Mutating a nanobody against a Vulcanisaeta SAM-dependent methyltransferase

Target, the Vulcanisaeta SAM-dependent methyltransferase: MIRVGKELSNEVPKLYVIGLGPGDPGLITVMGAEVLRKVKLVFIPYSTSSNRSLAYTIVSKYIGPDTQVVFLGFPMVKEPSKEVLMGGNARAICDGLRRYGSAAFVVLGDSSLYSTFYRIKPFIDCDYEP

Starting nanobody, numbered sequentially like the target: QVQLVESGGGSVQAGGSLRLSCAASGSSISRYGMGWYRQAPGKQRELVAAITSGGRTHYADFVKGRFTISRDNAKNTVYLQMNSLKPEDTAVYYCKAFDETGRGGEIVQQYWGQGTQVTVSS

In silico complex, binder last:
Amino acid sequence: MIRVGKELSNEVPKLYVIGLGPGDPGLITVMGAEVLRKVKLVFIPYSTSSNRSLAYTIVSKYIGPDTQVVFLGFPMVKEPSKEVLMGGNARAICDGLRRYGSAAFVVLGDSSLYSTFYRIKPFIDCDYEP
Amino acid sequence: QVQLVESGGGSVQAGGSLRLSCAASGSSISRYGMGWYRQAPGKQRELVAAITSGGRTHYADFVKGRFTISRDNAKNTVYLQMNSLKPEDTAVYYCKAFDETGRGGEIVQQYWGQGTQVTVSS
Repeated sequence: MIRVGKELSNEVPKLYVIGLGPGDPGLITVMGAEVLRKVKLVFIPYSTSSNRSLAYTIVSKYIGPDTQVVFLGFPMVKEPSKEVLMGGNARAICDGLRRYGSAAFVVLGDSSLYSTFYRIKPFIDCDYEP
Repeated sequence: QVQLVESGGGSVQAGGSLRLSCAASGSSISRYGMGWYRQAPGKQRELVAAITSGGRTHYADFVKGRFTISRDNAKNTVYLQMNSLKPEDTAVYYCKAFDETGRGGEIVQQYWGQGTQVTVSS
């Protein structure tokens, strides 16, 4: 627990894993849309830089005006430092959860929600509620 | 860093048109995604239209083809052409920029203008 001035919350941070269907913003669930409106931080995995602009644009329809966004690199190609990249992504998730209390991890496009999150889940070593 | 100033707001009768401008300074908008948002009294600020640095556009459902977002990178300006205006379009309209080129793992830099009032009378 990190103290800044007055008393801090003891609540375990909550990480919401939300799917936005394949390219169509109208396929989000009512619950997913409500979560996105209330969280103060959103993580968006991406594989190419062109996908992040589109992803941001789609997500911006649902998030509040003050919500912060962090892109997380999820390259599709084989690489010798994949574990280092996922470690850095997991650290960003943990830092964000510590700073904002809750956040959403948003999966876009045709990717399976569970397979994308499962790639990073083993590297997340901070406490959180899924 | 980029600073955004909106203009072109005002009062218009229903069915009329307005063109909003968002002039940017401090940096070229060529690297930024841009958007227009609006906030009516007592309501949350909501997306109206967005345009990527590459020119792809996205519109809120309530726009229904009435508004067009465009960008002129040479003039460092983004526009919102608003046609067939309705009283429910009455709001403060804000311009937003987000940095499309930031590193992964870092918070995306986002910048807001101060807003311009649009009033549509019946």

All structures here are computer models, and the binding outcomes are predictions drawn from them, not measurements.

1. The first mutant was F98S+E106L, in the nanobody's CDR3. F98 had rested against the target's Y56, while E106 only grazed target residues V69, V70 and F71. It ranked far worse than the starting design, with no reliable binding pose. Serine may be too small to cover the tyrosine ring, though either mutation could have been responsible.

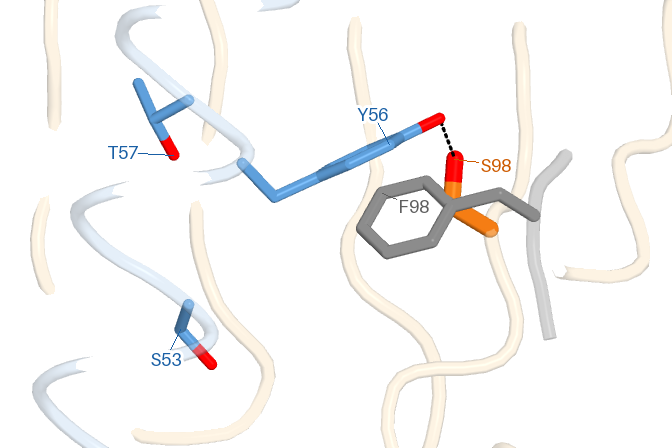
F98S near target S53, Y56 and T57, with the old side chain gray, the new one orange and target residues blue. Each close-up shows one of several predicted models, with close polar atoms joined by dashes; the description keeps to bonds found in a majority of the models.

2. T101D+I107S changed a CDR3 threonine that brushed the target's R52 and an isoleucine that lay against its Q68 and V70. Predicted binding was much worse, and the model could not place the nanobody with confidence. Losing isoleucine's hydrophobic surface is a plausible cause, but was not tested alone.

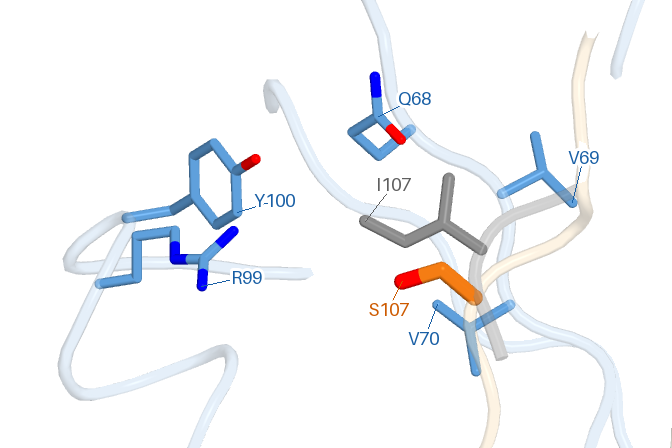
I107S beside target Q68, V69 and V70.

3. E100N+G105F+V108T altered three CDR3 contacts. E100 had hydrogen-bonded to target R52 and S53. G105 and V108 had made backbone-to-backbone hydrogen bonds with the target strand at F71 and V69, respectively, with the valine also touching both residues. The mutant ranked far worse and had no dependable pose, so the three effects could not be separated.

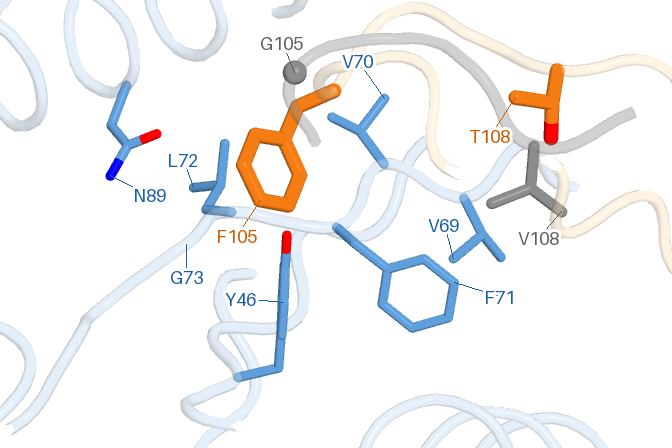
G105F+V108T overlaid on the earlier pose, along target V69 to G73.

4. E106P+I107E replaced the glutamate skimming that strand and the isoleucine against target Q68 and V70. This was predicted to bind far worse, with no trustworthy complex. Proline may have distorted the backbone pairing, or glutamate may have suited the nonpolar V70 poorly.

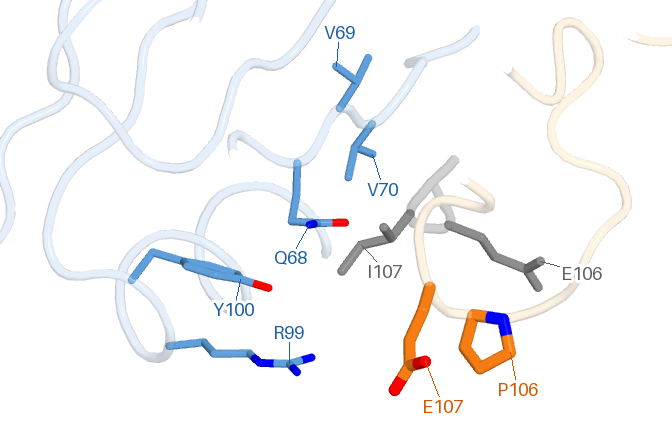
E106P+I107E overlaid on the earlier pose, near target Q68, V69 and V70.

5. T101V swapped a hydroxyl for a methyl group at a residue that hardly met the target's R52. It ranked far worse, and the pose became uncertain. So faint a contact does not explain the loss; the residue may instead influence the loop's shape.

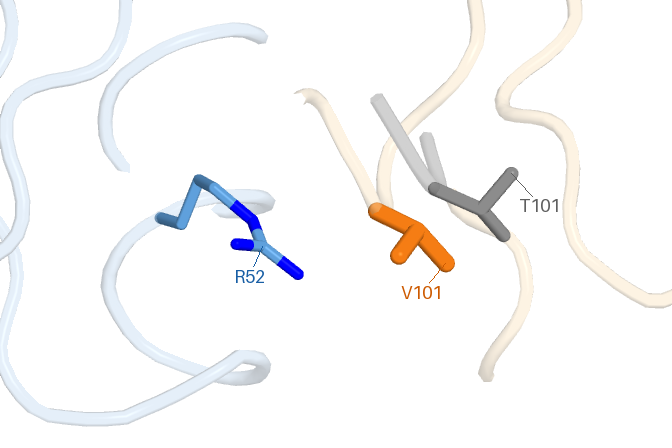
T101V next to target R52.

6. K96I+E106Q+Q110L came next in CDR3. K96 and Q110 had both touched and hydrogen-bonded to target Y56, Q110 also bonded to the target's T67 backbone, and E106 was peripheral. The prediction was for much worse binding, without a settled pose. Isoleucine and leucine side chains cannot make those hydrogen bonds, which may have contributed.

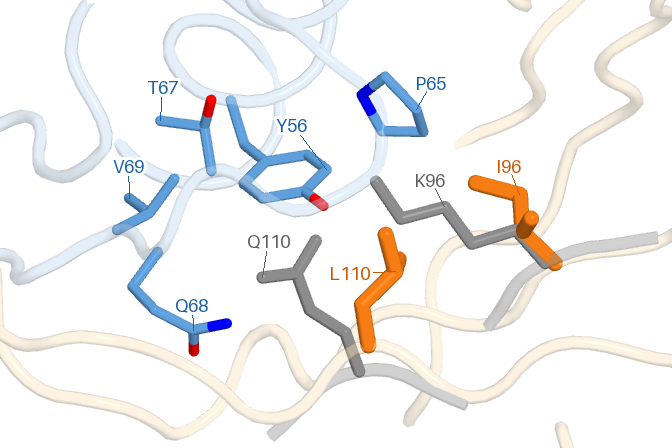
K96I+Q110L overlaid on the earlier pose, around target Y56 and T67.

7. E106T changed only the residue that glanced off target V69, V70 and F71. It ranked worse. Threonine made the same faint contacts, leaving the drop unexplained.

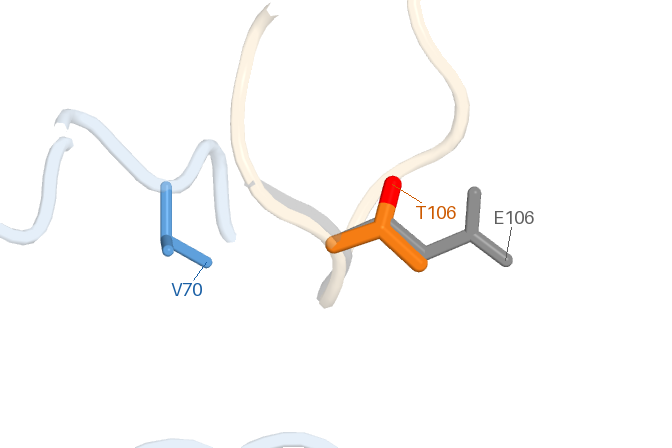
E106T beside target V70.

8. H58V+F98W+G105Y replaced a CDR2 histidine against target T57, the phenylalanine on target Y56 and the glycine paired with target F71. The mutant was predicted to bind worse. Valine touched the target's T57 and K61, and tryptophan stayed on its Y56. The new tyrosine kept the backbone pairing, bonded to the target's L85 backbone and reached its G88 and N89. However, the nanobody's Q110 no longer nestled against target Y56, perhaps displaced by the added bulk.

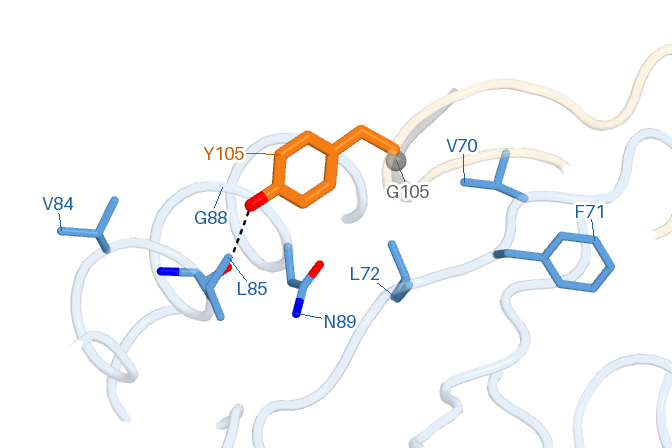
G105Y among target F71, L85, G88 and N89.

9. F98W+T101E+G105Y repeated the two aromatic mutations, at the contacts with target Y56 and F71, and changed the threonine near target R52. It too ranked worse. Tyrosine now also reached target A92, but glutamate scarcely met R52, and the nanobody's G102 lost its backbone bond to that arginine. The extra contacts evidently did not offset the cost, whichever mutation caused it.

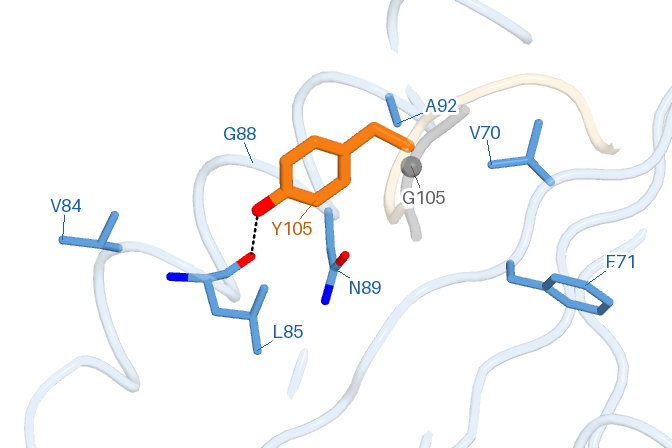
G105Y with target F71, L85, G88, N89 and A92.

10. G33A+G54E+F98L gave side chains to two glycines, in CDR1 and CDR2, that had no steady target contact, and replaced the ring on target Y56. It ranked better and took over from the starting nanobody as the working design. Alanine touched target Y56, leucine spanned target Y56 and F71, and glutamate hydrogen-bonded to target S49 and the S50 backbone. The nanobody's H58 also reached target K61. Together these gains apparently outweighed the lost links from nanobody G102 to target R52 and from nanobody Q110 to target Y56.

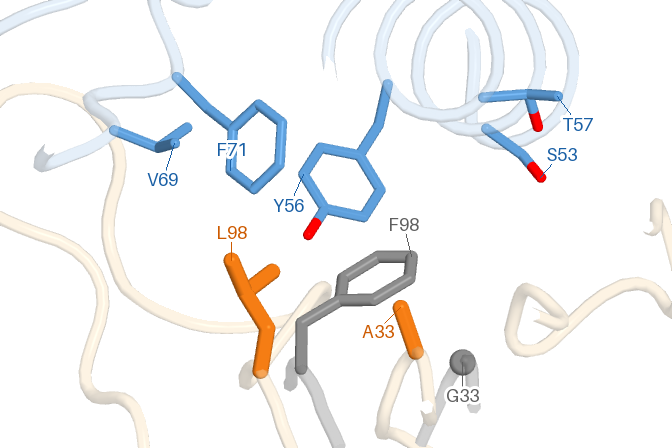
G33A+F98L near target Y56, V69 and F71.

11. G105T added a branched side chain to the glycine whose backbone paired with target F71. Predicted binding was far worse, and no convincing pose emerged. Glycine's backbone freedom probably helps here, although the tyrosine mutants showed that the pairing can survive a side chain.

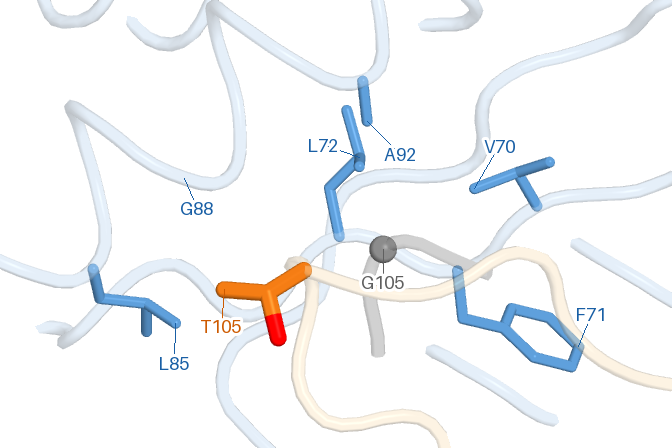
G105T near target V70, F71 and L72.

12. A33L+G105A enlarged both the alanine against target Y56 and the glycine paired with target F71. The mutant ranked far below the working design and could not be placed reliably. That fit a preference for glycine at 105, though the leucine may have contributed.

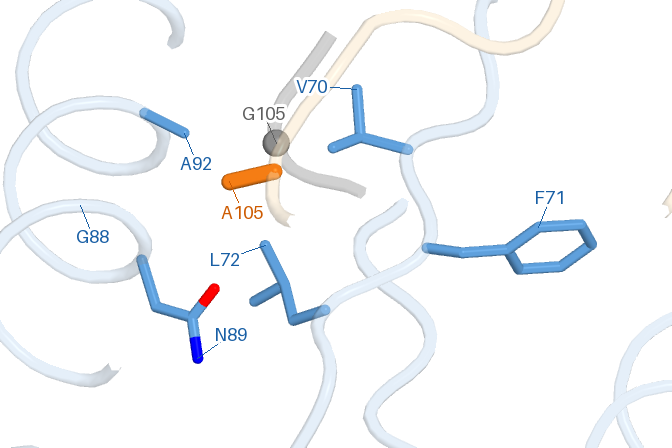
G105A near target V70, F71 and L72.

13. V108A trimmed the CDR3 valine that touched target V69 and F71 and paired with the V69 backbone. It was predicted to bind better and became the working design. Alanine kept the backbone bond and the F71 contact but no longer nestled against V69. The contacts alone do not explain the gain; a smaller residue may have let the neighboring L98 settle more comfortably.

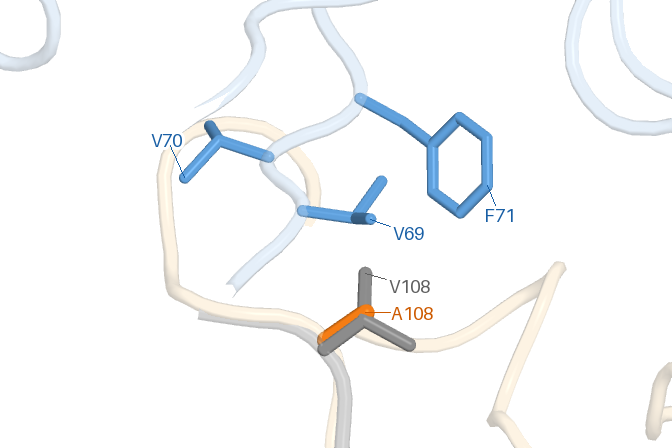
V108A against target V69, V70 and F71.

14. A33Y+L98T+A108I reworked one cluster: A33 had touched target Y56, L98 had covered target Y56, V69 and F71, and A108 had met target F71 and the V69 backbone. It ranked about the same and was not kept. Tyrosine hydrogen-bonded to target T57, threonine bonded to target Y56, and isoleucine took over leucine's three contacts. Other new bonds formed, but CDR2 lost contacts with target S49, S53 and L54, so gains and losses may have canceled.

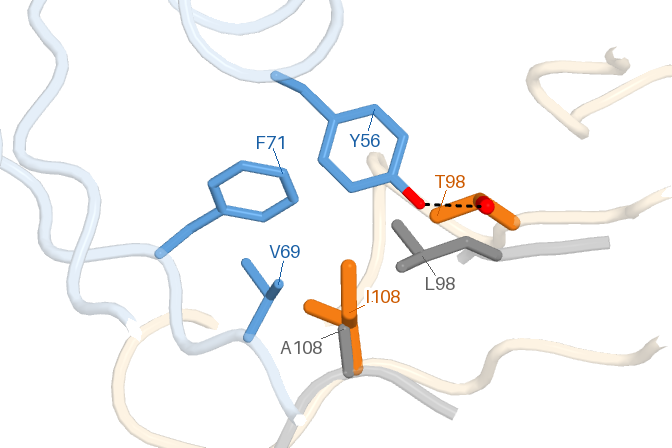
L98T+A108I around target Y56, V69 and F71.

15. E54G+L98F+A108V restored three original residues, leaving only G33A. E54 had bonded to target S49 and S50, L98 had covered target Y56, V69 and F71, and A108 had lain along the target strand. This ranked far worse. Glycine made no steady contact, and although phenylalanine and valine both touched target V69 and F71, the nanobody's A33 lost target Y56. Missing CDR2 bonds, crowding, or both could account for it, and G33A alone was clearly not enough to reproduce the predicted gains.

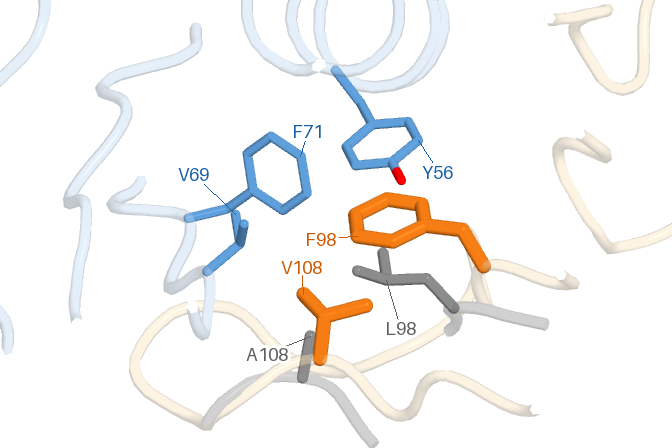
L98F+A108V around target Y56, V69 and F71.

16. R56Y+G104S changed a CDR2 arginine that bonded to target S50 and lay across target S53 and L54, and a CDR3 glycine that just brushed target F71. The pair was predicted to bind better and was carried into the working design. Tyrosine kept arginine's contacts and added target T57, while serine hydrogen-bonded to the target's G73 backbone and N89. The nanobody's T52 and A108 also gained contact with target T57 and V69, respectively. A ring lying along the helix and a hydroxyl finding polar partners could each have helped.

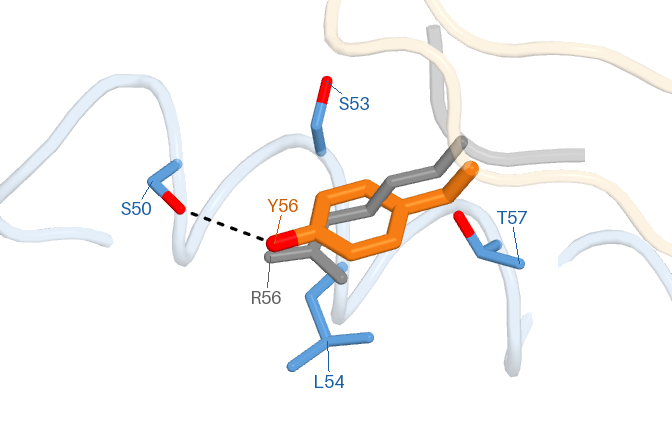
The nanobody's R56Y along target S50, S53, L54 and T57.

17. E54Q removed the charge from the CDR2 glutamate that bonded to target S49 and touched target S49, S50 and S53. The ranking was essentially unchanged, so the working design kept glutamate. Glutamine still touched S49 and S53 without the hydrogen bond, suggesting that neither the bond nor the charge was essential.

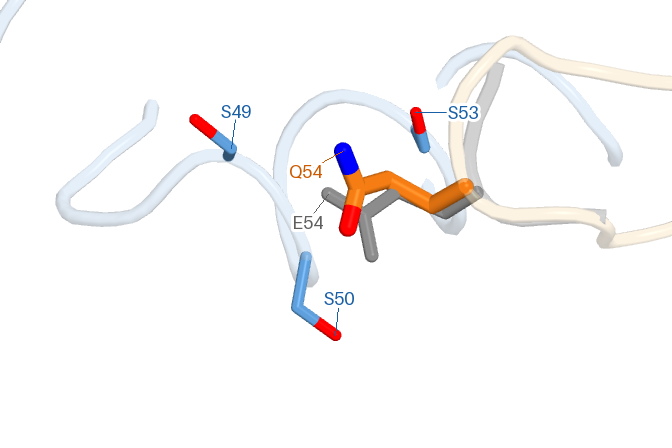
E54Q beside target S49, S50 and S53.

18. T52S+Q109P changed a CDR2 threonine that bonded to target S53 and touched target T57, and a CDR3 glutamine with no steady contact. Predicted binding was about the same, and neither mutation was adopted. Serine kept the bond but lost T57, and proline stayed clear of the target. The nanobody's E54 gained a bond to the target's S50 backbone while its A108 lost target V69, apparently an even trade.

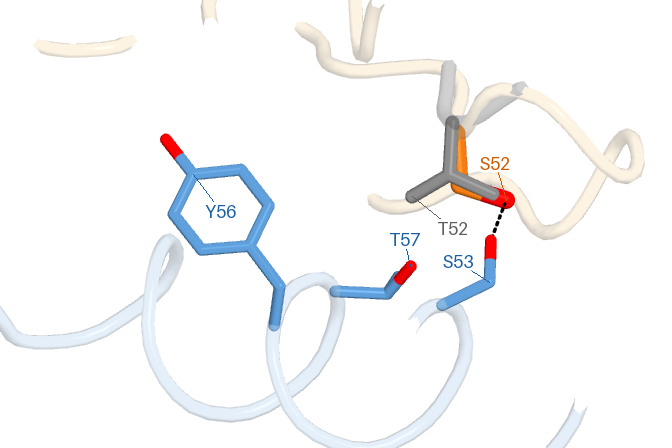
T52S near target S53, Y56 and T57.

The best design overall was mutant 16, carrying G33A+G54E+R56Y+F98L+G104S+V108A. It ranked far better than the starting nanobody and had a confidently modeled interface.

Final nanobody: QVQLVESGGGSVQAGGSLRLSCAASGSSISRYAMGWYRQAPGKQRELVAAITSEGYTHYADFVKGRFTISRDNAKNTVYLQMNSLKPEDTAVYYCKALDETGRSGEIAQQYWGQGTQVTVSS

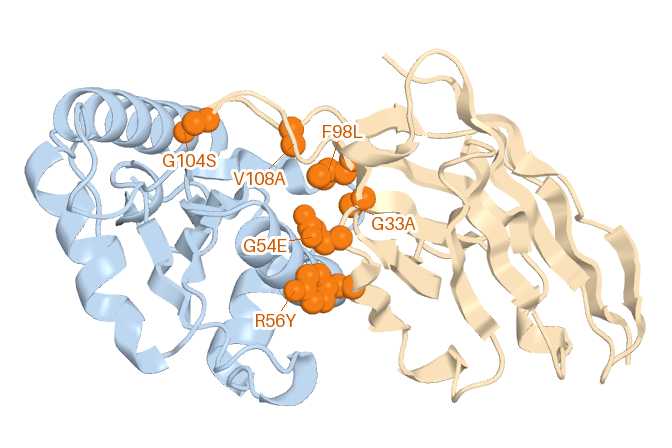
The final complex, with the target pale blue, the nanobody pale orange and the mutated side chains as orange spheres.

The predictions favor a binder that holds both the target's helical stretch from S49 to K61 and its strand from T67 to G73. Along the strand, they favor backbone pairing through nanobody G105 and A108, with the hydrophobic I107 against target Q68 and V70. Small, polar S104 adds hydrogen bonds at one end, and Q110 at the other. Over target Y56, V69 and F71, modest nonpolar side chains did best: nanobody A33, L98 and A108, although a rearranged set with tyrosine, threonine and isoleucine ranked similarly.

Along the helix, the predictions favor glutamate or glutamine at nanobody position 54, a small hydroxyl side chain at 52 and tyrosine at 56, though that tyrosine was only tested together with S104. The nanobody's H58 and E100 supply further hydrogen bonds, and its framework residues Y37, R45 and W112 surround target P65.

The changes to avoid are replacing G105, putting polar residues at 107, and putting serine or tryptophan at 98, bearing in mind that of these only G105T was tested alone. Nanobody T101 and E106 are also best left as they are: despite their faint contacts, a single mutation at either worsened predicted binding.